Mutating a minibinder against a PqqD family protein

The target is a PqqD family protein from Paenibacillus darwinianus, or possibly one domain of it.

Target sequence: MQAKYVLNIGPASYKMNRKMIDKERQQMSSLSLLSIPAKAAAVRSQSMPPDMILLNLNSGYYYSTNPVGAAVWACCDGLQSVRAIISEVAAAFGVPAEEVQGDILDFLTDMAGEGLLRV

Starting binder sequence: NSNEGQKKGLTRYELMKELYENPELSDKKFEKFAKTIDPRYGLSEKEIRKLFKALVKLLQKVKKEEAQN

Computed backbone of the complex, before any changes:
């Protein structure tokens, strides 16, 4: 089973956030298997079964993600590495870690670029 | 005269600010929220309404947190 996630960056006023998004993307460093991501303080979540919605209070952007993305988000506790997160999520969904490593790394990188994570 | 495609409607920022300041489930606010959704996402009205309900619930929690300061 391939890990799936959905980022729904609403088409809010792109004029309001355009410079911030470009700046964050410029500063986006490589997220590695050794990184220890935590949820950013300004992010709020709400269950929307089977999915989840995230709101970045700083940008006003909201996002929805599927159950795999919700599991990844739950593991971003500032205490475990990306490698550990991949292993835990892969086990929870009954798939080999190598099948989902790329997808989970991409998802975490996207969240960091949106200001949803502290690394 | 010049039509730049700007209907001087509310931007998503302005719509979200309104919703953030007074989050409630109403048909008026739902209609405004739905206009912020890019149709290329292919979301049905049912899916958009599900998002709206979740976002309102989340914003109500945020306002409750702010009131407790």
């Amino acid at each position: 089973m391939q890990a799936k996630y959905v980022l729904n960056i609403g088409p809010a006023s792109y004029k309001m956030n355009r410079k911030m998004i470009d700046k964050e993307r410029q500063q986006m460093s490589s997220l590695s298997l050794l990184s220890i991501p935590a949820k950013a303080a300004a992010v709020r979540s709400q269950s929307m079964p089977p999915d989840m919605i995230l709101l970045n209070l700083n940008s006003g952007y909201y996002y929805s993600t599927n159950p795999v993305g919700a599991a990844v988000w739950a593991c971003c506790d500032g205490l475990q590495s990306v490698r550990a997160i991949i292993s835990e999520v892969a086990a929870a969904f009954g798939v080999p870690a190598e099948e989902v490593q790329g997808d989970i790394l991409d998802f975490l990188t996207d969240m960091a670029g949106e200001g949803l994570l502290r690394v | 005269n010049s039509n730049e495609g700007q209907k001087k409607g509310l931007t998503r920022y302005e719509l979200m600010k309104e919703l953030y300041e007074n989050p409630e489930l109403s048909d008026k606010k739902f209609e405004k929220f739905a206009k912020t959704i890019d149709p290329r996402y292919g979301l049905s009205e049912k899916e958009i309404r599900k998002l709206f309900k979740a976002l309102v619930k989340l914003l109500q929690k945020v306002k409750k947190e702010e009131a407790q300061n």

Every structure here is a model, and every verdict on binding is a prediction computed from the modelled interface rather than a measurement.

1. Q: How does L58M, in the binder's third helix, compare with the template (the running best, here the starting design)? A: Predicted binding is much weaker. L58 rests against target strand residues R44, S45, Q46 and L55, whereas the mutant cannot be placed reliably on the target. Methionine is also hydrophobic, so leucine's compact, branched shape probably matters. The template keeps L58.

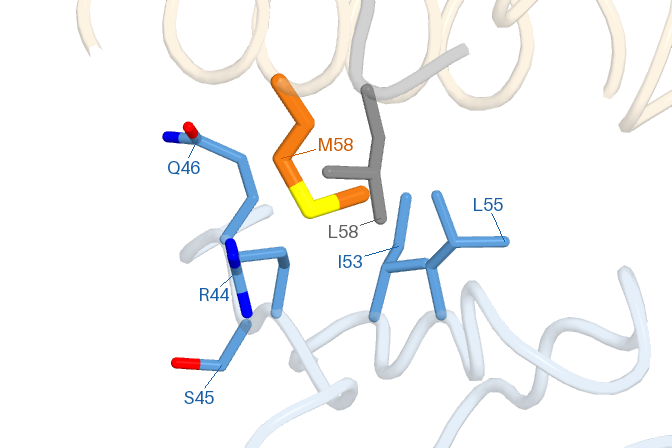
L58M beside target R44, S45, Q46, I53 and L55, with the old side chain gray, the new one orange and target residues blue. Dashes in these pictures mark polar contacts in a single prediction; the discussion ignores those that don't recur across predictions.

2. Q: What does K61I do, one turn along that helix? A: It is expected to hurt badly. Binder K61 hydrogen-bonds to target Q46, which isoleucine's hydrocarbon side chain cannot do. Losing that bond may be why the mutant has no dependable docked position. Lysine stays.

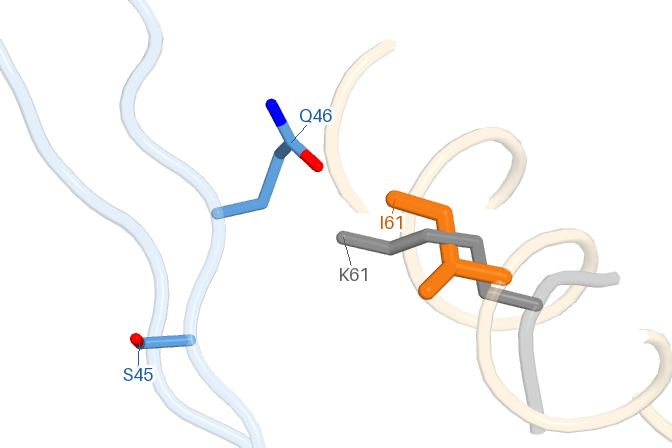
K61I with target S45 and Q46.

3. Q: What happens with L58D? A: Computed binding drops sharply, and the placement is again uncertain. Aspartate could in principle pair with target R44, but it is short and charged where leucine supplied a nonpolar surface. Together with L58M, this suggests the site selects for both shape and hydrophobicity. Leucine remains.

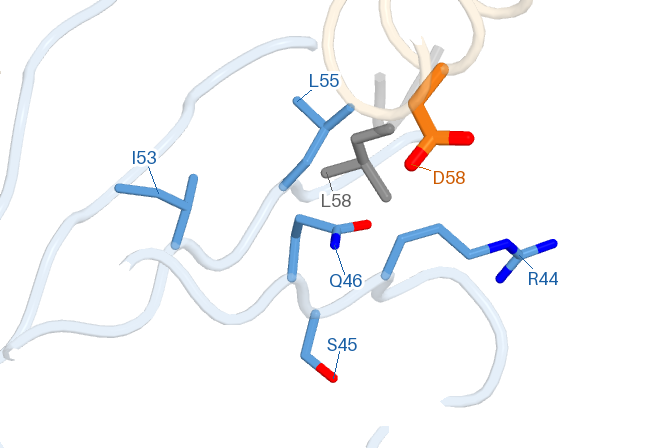
L58D with target R44, S45, Q46, I53 and L55.

4. Q: How does A54M, also in the third helix, fare? A: It underperforms heavily in silico. The methyl group of A54 lies against target M48, and with methionine no trustworthy complex emerges. The helix may sit too close to the target here for a long side chain. The template retains alanine.

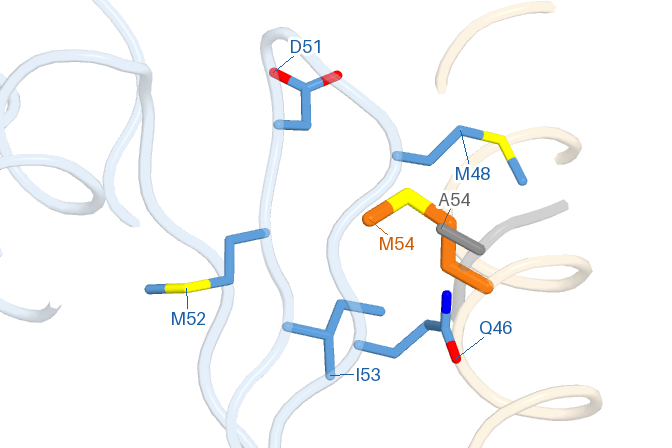
A54M with target Q46, M48 and I53 among the residues drawn.

5. Q: What is the effect of V62W, late in the third helix? A: The predicted effect is strongly negative. Binder V62 touches target R44 and L57, while the mutant's position is unresolved. Tryptophan's double ring is plausibly too bulky for a spot that valine fills. The mutation is dropped.

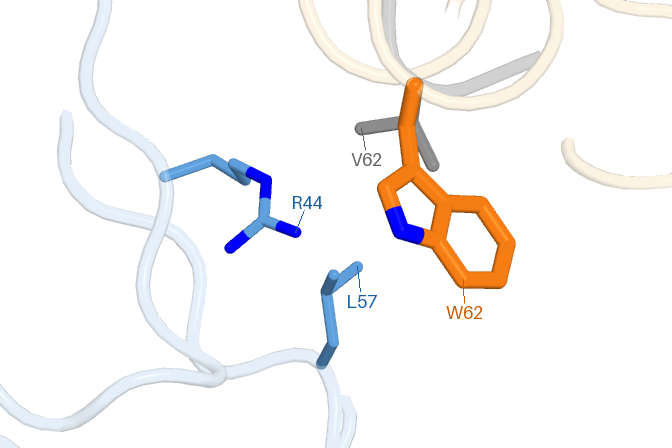
V62W, overlaid on the template's pose, with target R44 and L57.

6. Q: What does F33M do in the binder's second helix? A: Computed binding goes down a long way. F33 leans on target Y62, one aromatic ring against another. Flexible methionine lacks that flat face, which may explain why the model finds no convincing arrangement. Phenylalanine is kept.

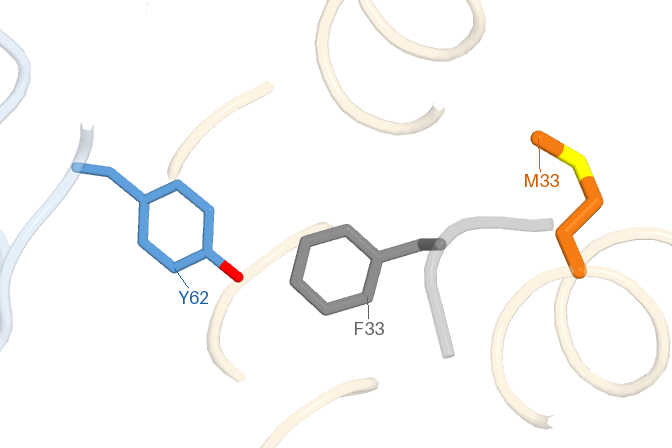
F33M, superimposed on the template's pose, with target Y62.

7. Q: How does L59M, in the third helix, compare? A: Predicted binding is far weaker. Leucine and methionine alike only graze target L55. The binder shifts, bringing its R12 against target Y61 and its T36 into a hydrogen bond with target Y62. These gains do not explain the decline, and the template is unchanged.

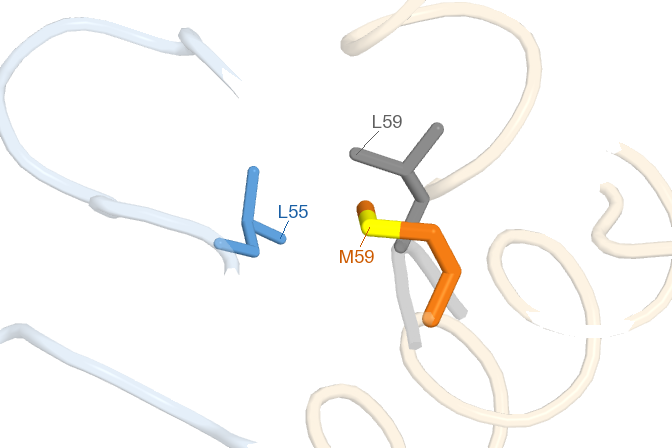
L59M with target L55.

8. Q: What follows from I37M, in a binder loop? A: This mutant outperforms the template in silico. I37 brushes target P11 and Y62, and M37 brushes only Y62. However, the binder repositions and its L51 now packs against target Y62, so the benefit may be indirect. The mutant becomes the template.

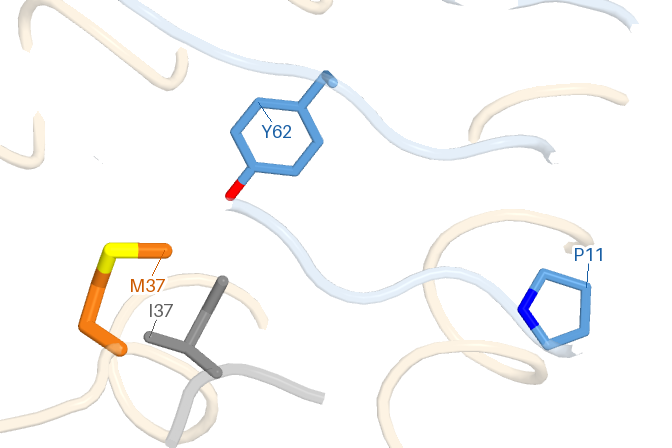
I37M with target P11 and Y62.

9. Q: What does L51N do in the third helix? A: It is expected to hurt considerably. L51 contacts target M48 and Y62, but asparagine keeps only M48. As the pose moves, binder L55 also loses target I53. A polar amide seems a poor match for this largely nonpolar patch, and leucine stays.

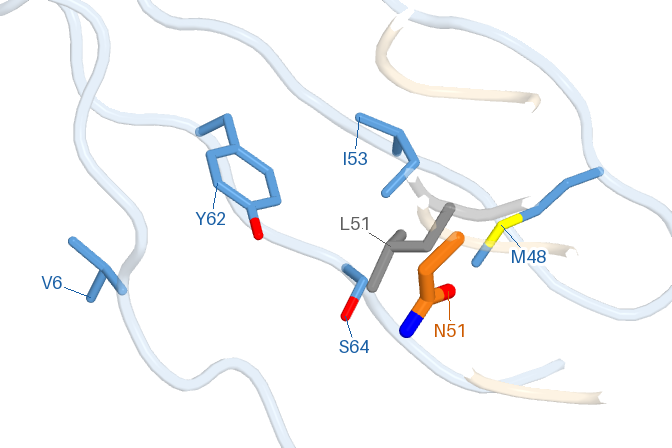
L51N with nearby target residues including M48, I53 and Y62.

10. Q: How does E65Y, in the loop after the third helix, fare? A: The predicted effect is large and negative. E65 forms a salt bridge with target R44, and the tyrosine mutant has no reliable binding geometry. Tyrosine both removes the charge and adds bulk, and this mutant alone cannot separate the two. It is not carried forward.

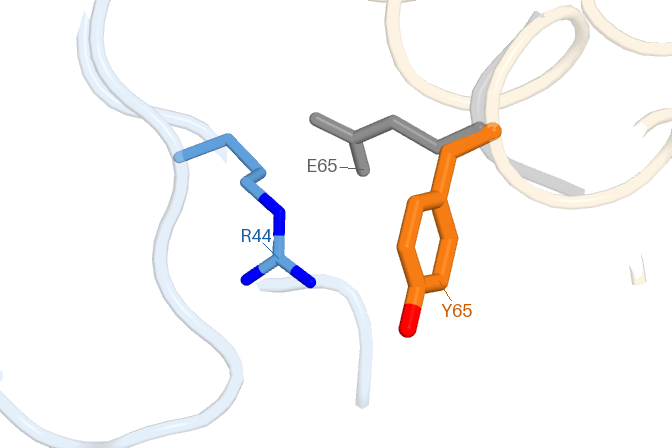
E65Y, laid over the template's pose, with target R44.

11. Q: And E65G, at the same position? A: Computed binding goes up. Glycine gives up the salt bridge and makes no lasting target contact. The binder shifts, so that its Y20 packs against target L55 and G60 and hydrogen-bonds to the G60 backbone, while its L51 leaves target Y62. The salt bridge thus looks dispensable, and tyrosine's problem was more likely bulk. Glycine may let the loop settle more freely. E65G joins I37M in the template.

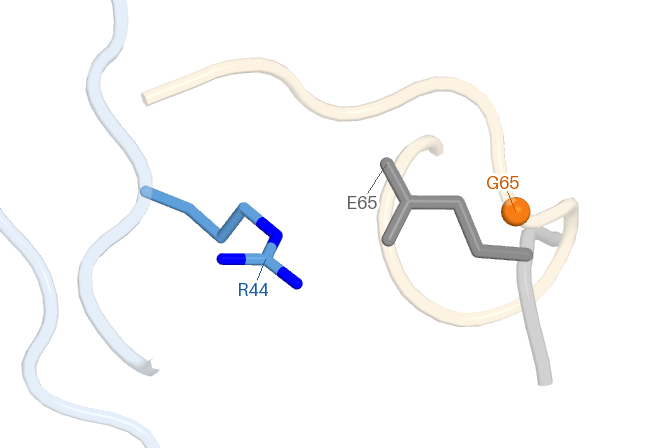
E65G with target R44.

12. Q: What is the result of A67K, further along that loop? A: It underperforms by a wide margin in silico. A67 nestles against target R44, whereas lysine finds no stable partner, perhaps because it is long and shares arginine's positive charge. In the altered pose, binder R12 gains target G10, but binder L58 loses target I53, binder Q68 loses its backbone hydrogen bond with target S45, and binder N69 leaves target K39. Alanine is retained.

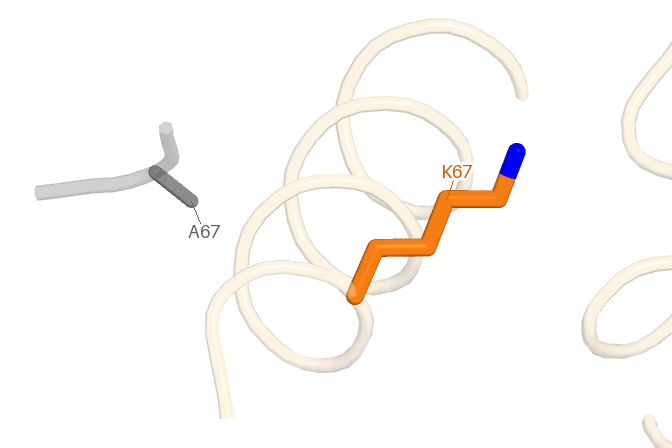
A67K, with the old binder overlaid on the new pose and no target residue close enough to draw.

13. Q: What does L55A do in the binder's third helix? A: Predicted binding is much weaker. Binder L55 spans target I53 and Y62, and the alanine mutant cannot be docked with confidence. A methyl group is probably too small to cover both, leaving a gap in the hydrophobic contact. The template keeps leucine.

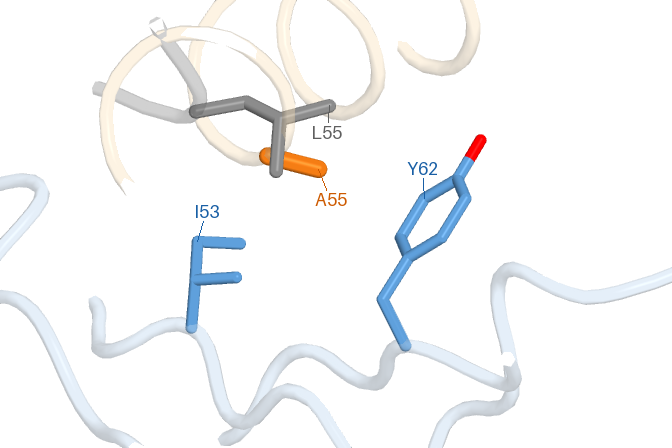
Binder L55A with target I53 and Y62.

14. Q: How does E14P, in the binder's strand, compare? A: It is expected to help. E14 has no persistent target contact, and proline only skims target G60, Y61 and Y62. As the pose changes, the backbone of binder G9 hydrogen-bonds to target T65, and binder L10 packs against target Y63 and F107. Meanwhile, binder M16 loses target Y62, and binder Y20 loses its packing on target L55 and its bond to G60. Proline restricts the backbone and may hold this segment in a favorable shape. E14P enters the template.

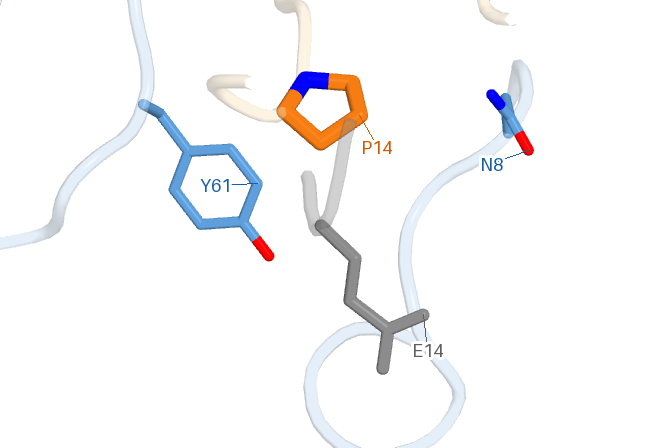
E14P, with the old binder superimposed on the new pose, near target N8 and Y61.

15. Q: What happens with P14S? A: Computed binding goes down. Serine lacks proline's light contacts, and the pose moves. Binder V62 gains target L57, but binder G9 and L10 lose the contacts with target T65, Y63 and F107 that arrived with proline. Neither glutamate nor serine supports those contacts, which fits a role for proline's rigidity. P14 stays.

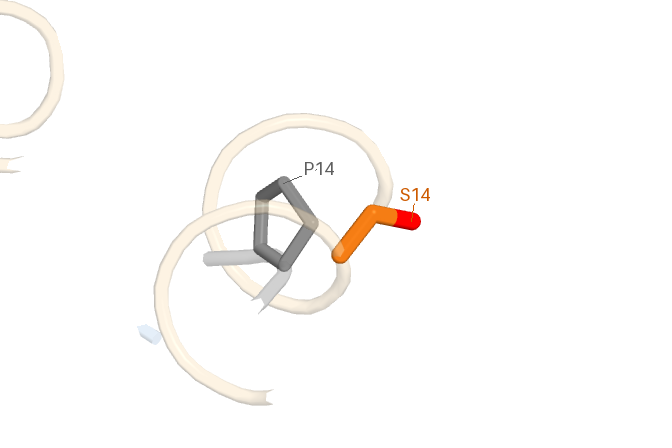
P14S, with the old binder laid over the new pose and no target residue within drawing range.

16. Q: What does T11Y do in the same strand? A: The predicted effect is roughly neutral. Both residues pair with target S64 through the backbone. Tyrosine adds a hydrogen bond to the backbone of target G10, and a shift brings binder K7 against target D103, without a net gain. The backbone pairing may matter more than the side chain. The template retains threonine.

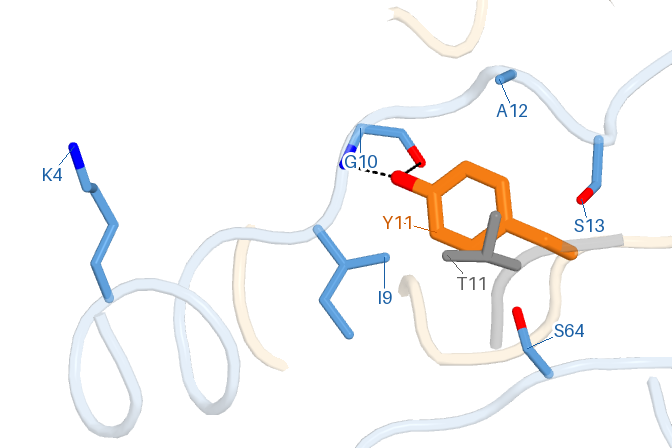
T11Y with target I9, G10 and S64 among the residues shown.

17. Q: How does Y13F, also in the strand, fare? A: Predicted binding is about the same. Y13 packs against target Y62, Y63 and S64, hydrogen-bonds to S64, and pairs with the Y62 backbone. Phenylalanine lacks the hydroxyl and keeps only the Y62 interactions, while binder P14 settles against target Y61. The ring and backbone appear to do most of the work. Tyrosine stays.

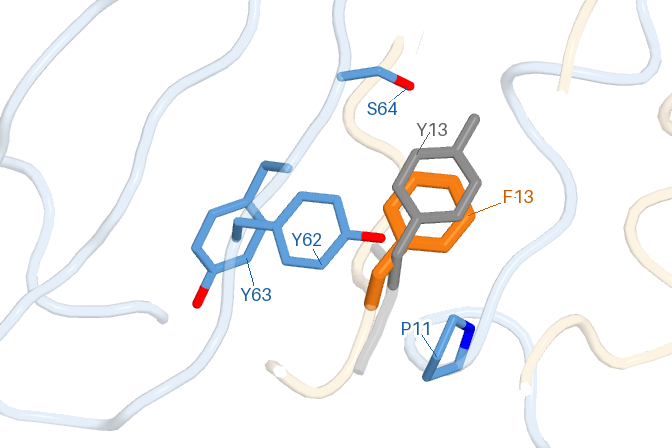
Y13F with target P11, Y62, Y63 and S64.

The best design overall is E14P+I37M+E65G. Its predicted binding is far stronger than the starting design's, and its interface is modelled with confidence.

Final binder sequence: NSNEGQKKGLTRYPLMKELYENPELSDKKFEKFAKTMDPRYGLSEKEIRKLFKALVKLLQKVKKGEAQN

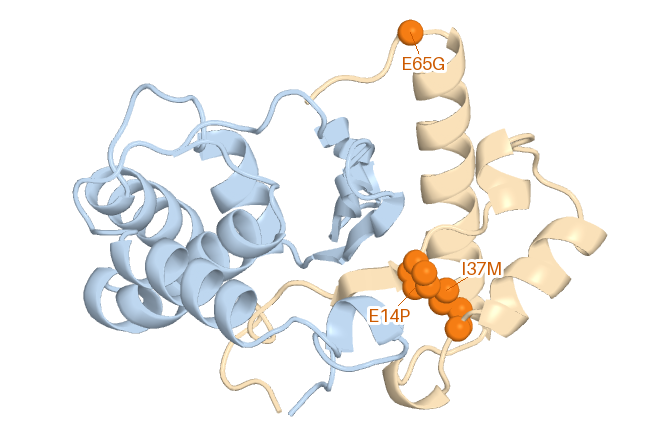
The final complex, with the target pale blue, the binder pale orange and the side chains that differ from the start shown as orange spheres.

What does this target want from a binder? The predictions favor backbone pairing along its G60 to T65 strand, supplied by binder G9, T11, Y13 and L15, with proline at position 14 and either tyrosine or phenylalanine at 13. In the final model, binder L10 also fills a largely hydrophobic site formed by target Y63, F107, D110, M111 and L116, and binder R12 forms a salt bridge with target E114, though neither binder residue is mutated here.

They also favor closely fitted nonpolar side chains over target M48, I53, L55 and Y62: binder leucines at 51, 55 and 58, aromatic F33 and small A54. Beside these, binder K61 offers a hydrogen bond to target Q46, and compact V62 and A67 suit target R44. Binder Q68 and N69 add hydrogen bonds to target S45. At positions with little direct contact, the models prefer M37, L59 and G65.

The predictions argue against added bulk at binder positions 54, 62 and 65, lysine at 67, polar replacements at 51 and 58, shrinking L55, and isoleucine at 61. Even a mild swap to methionine is disfavored at 33, 58 and 59.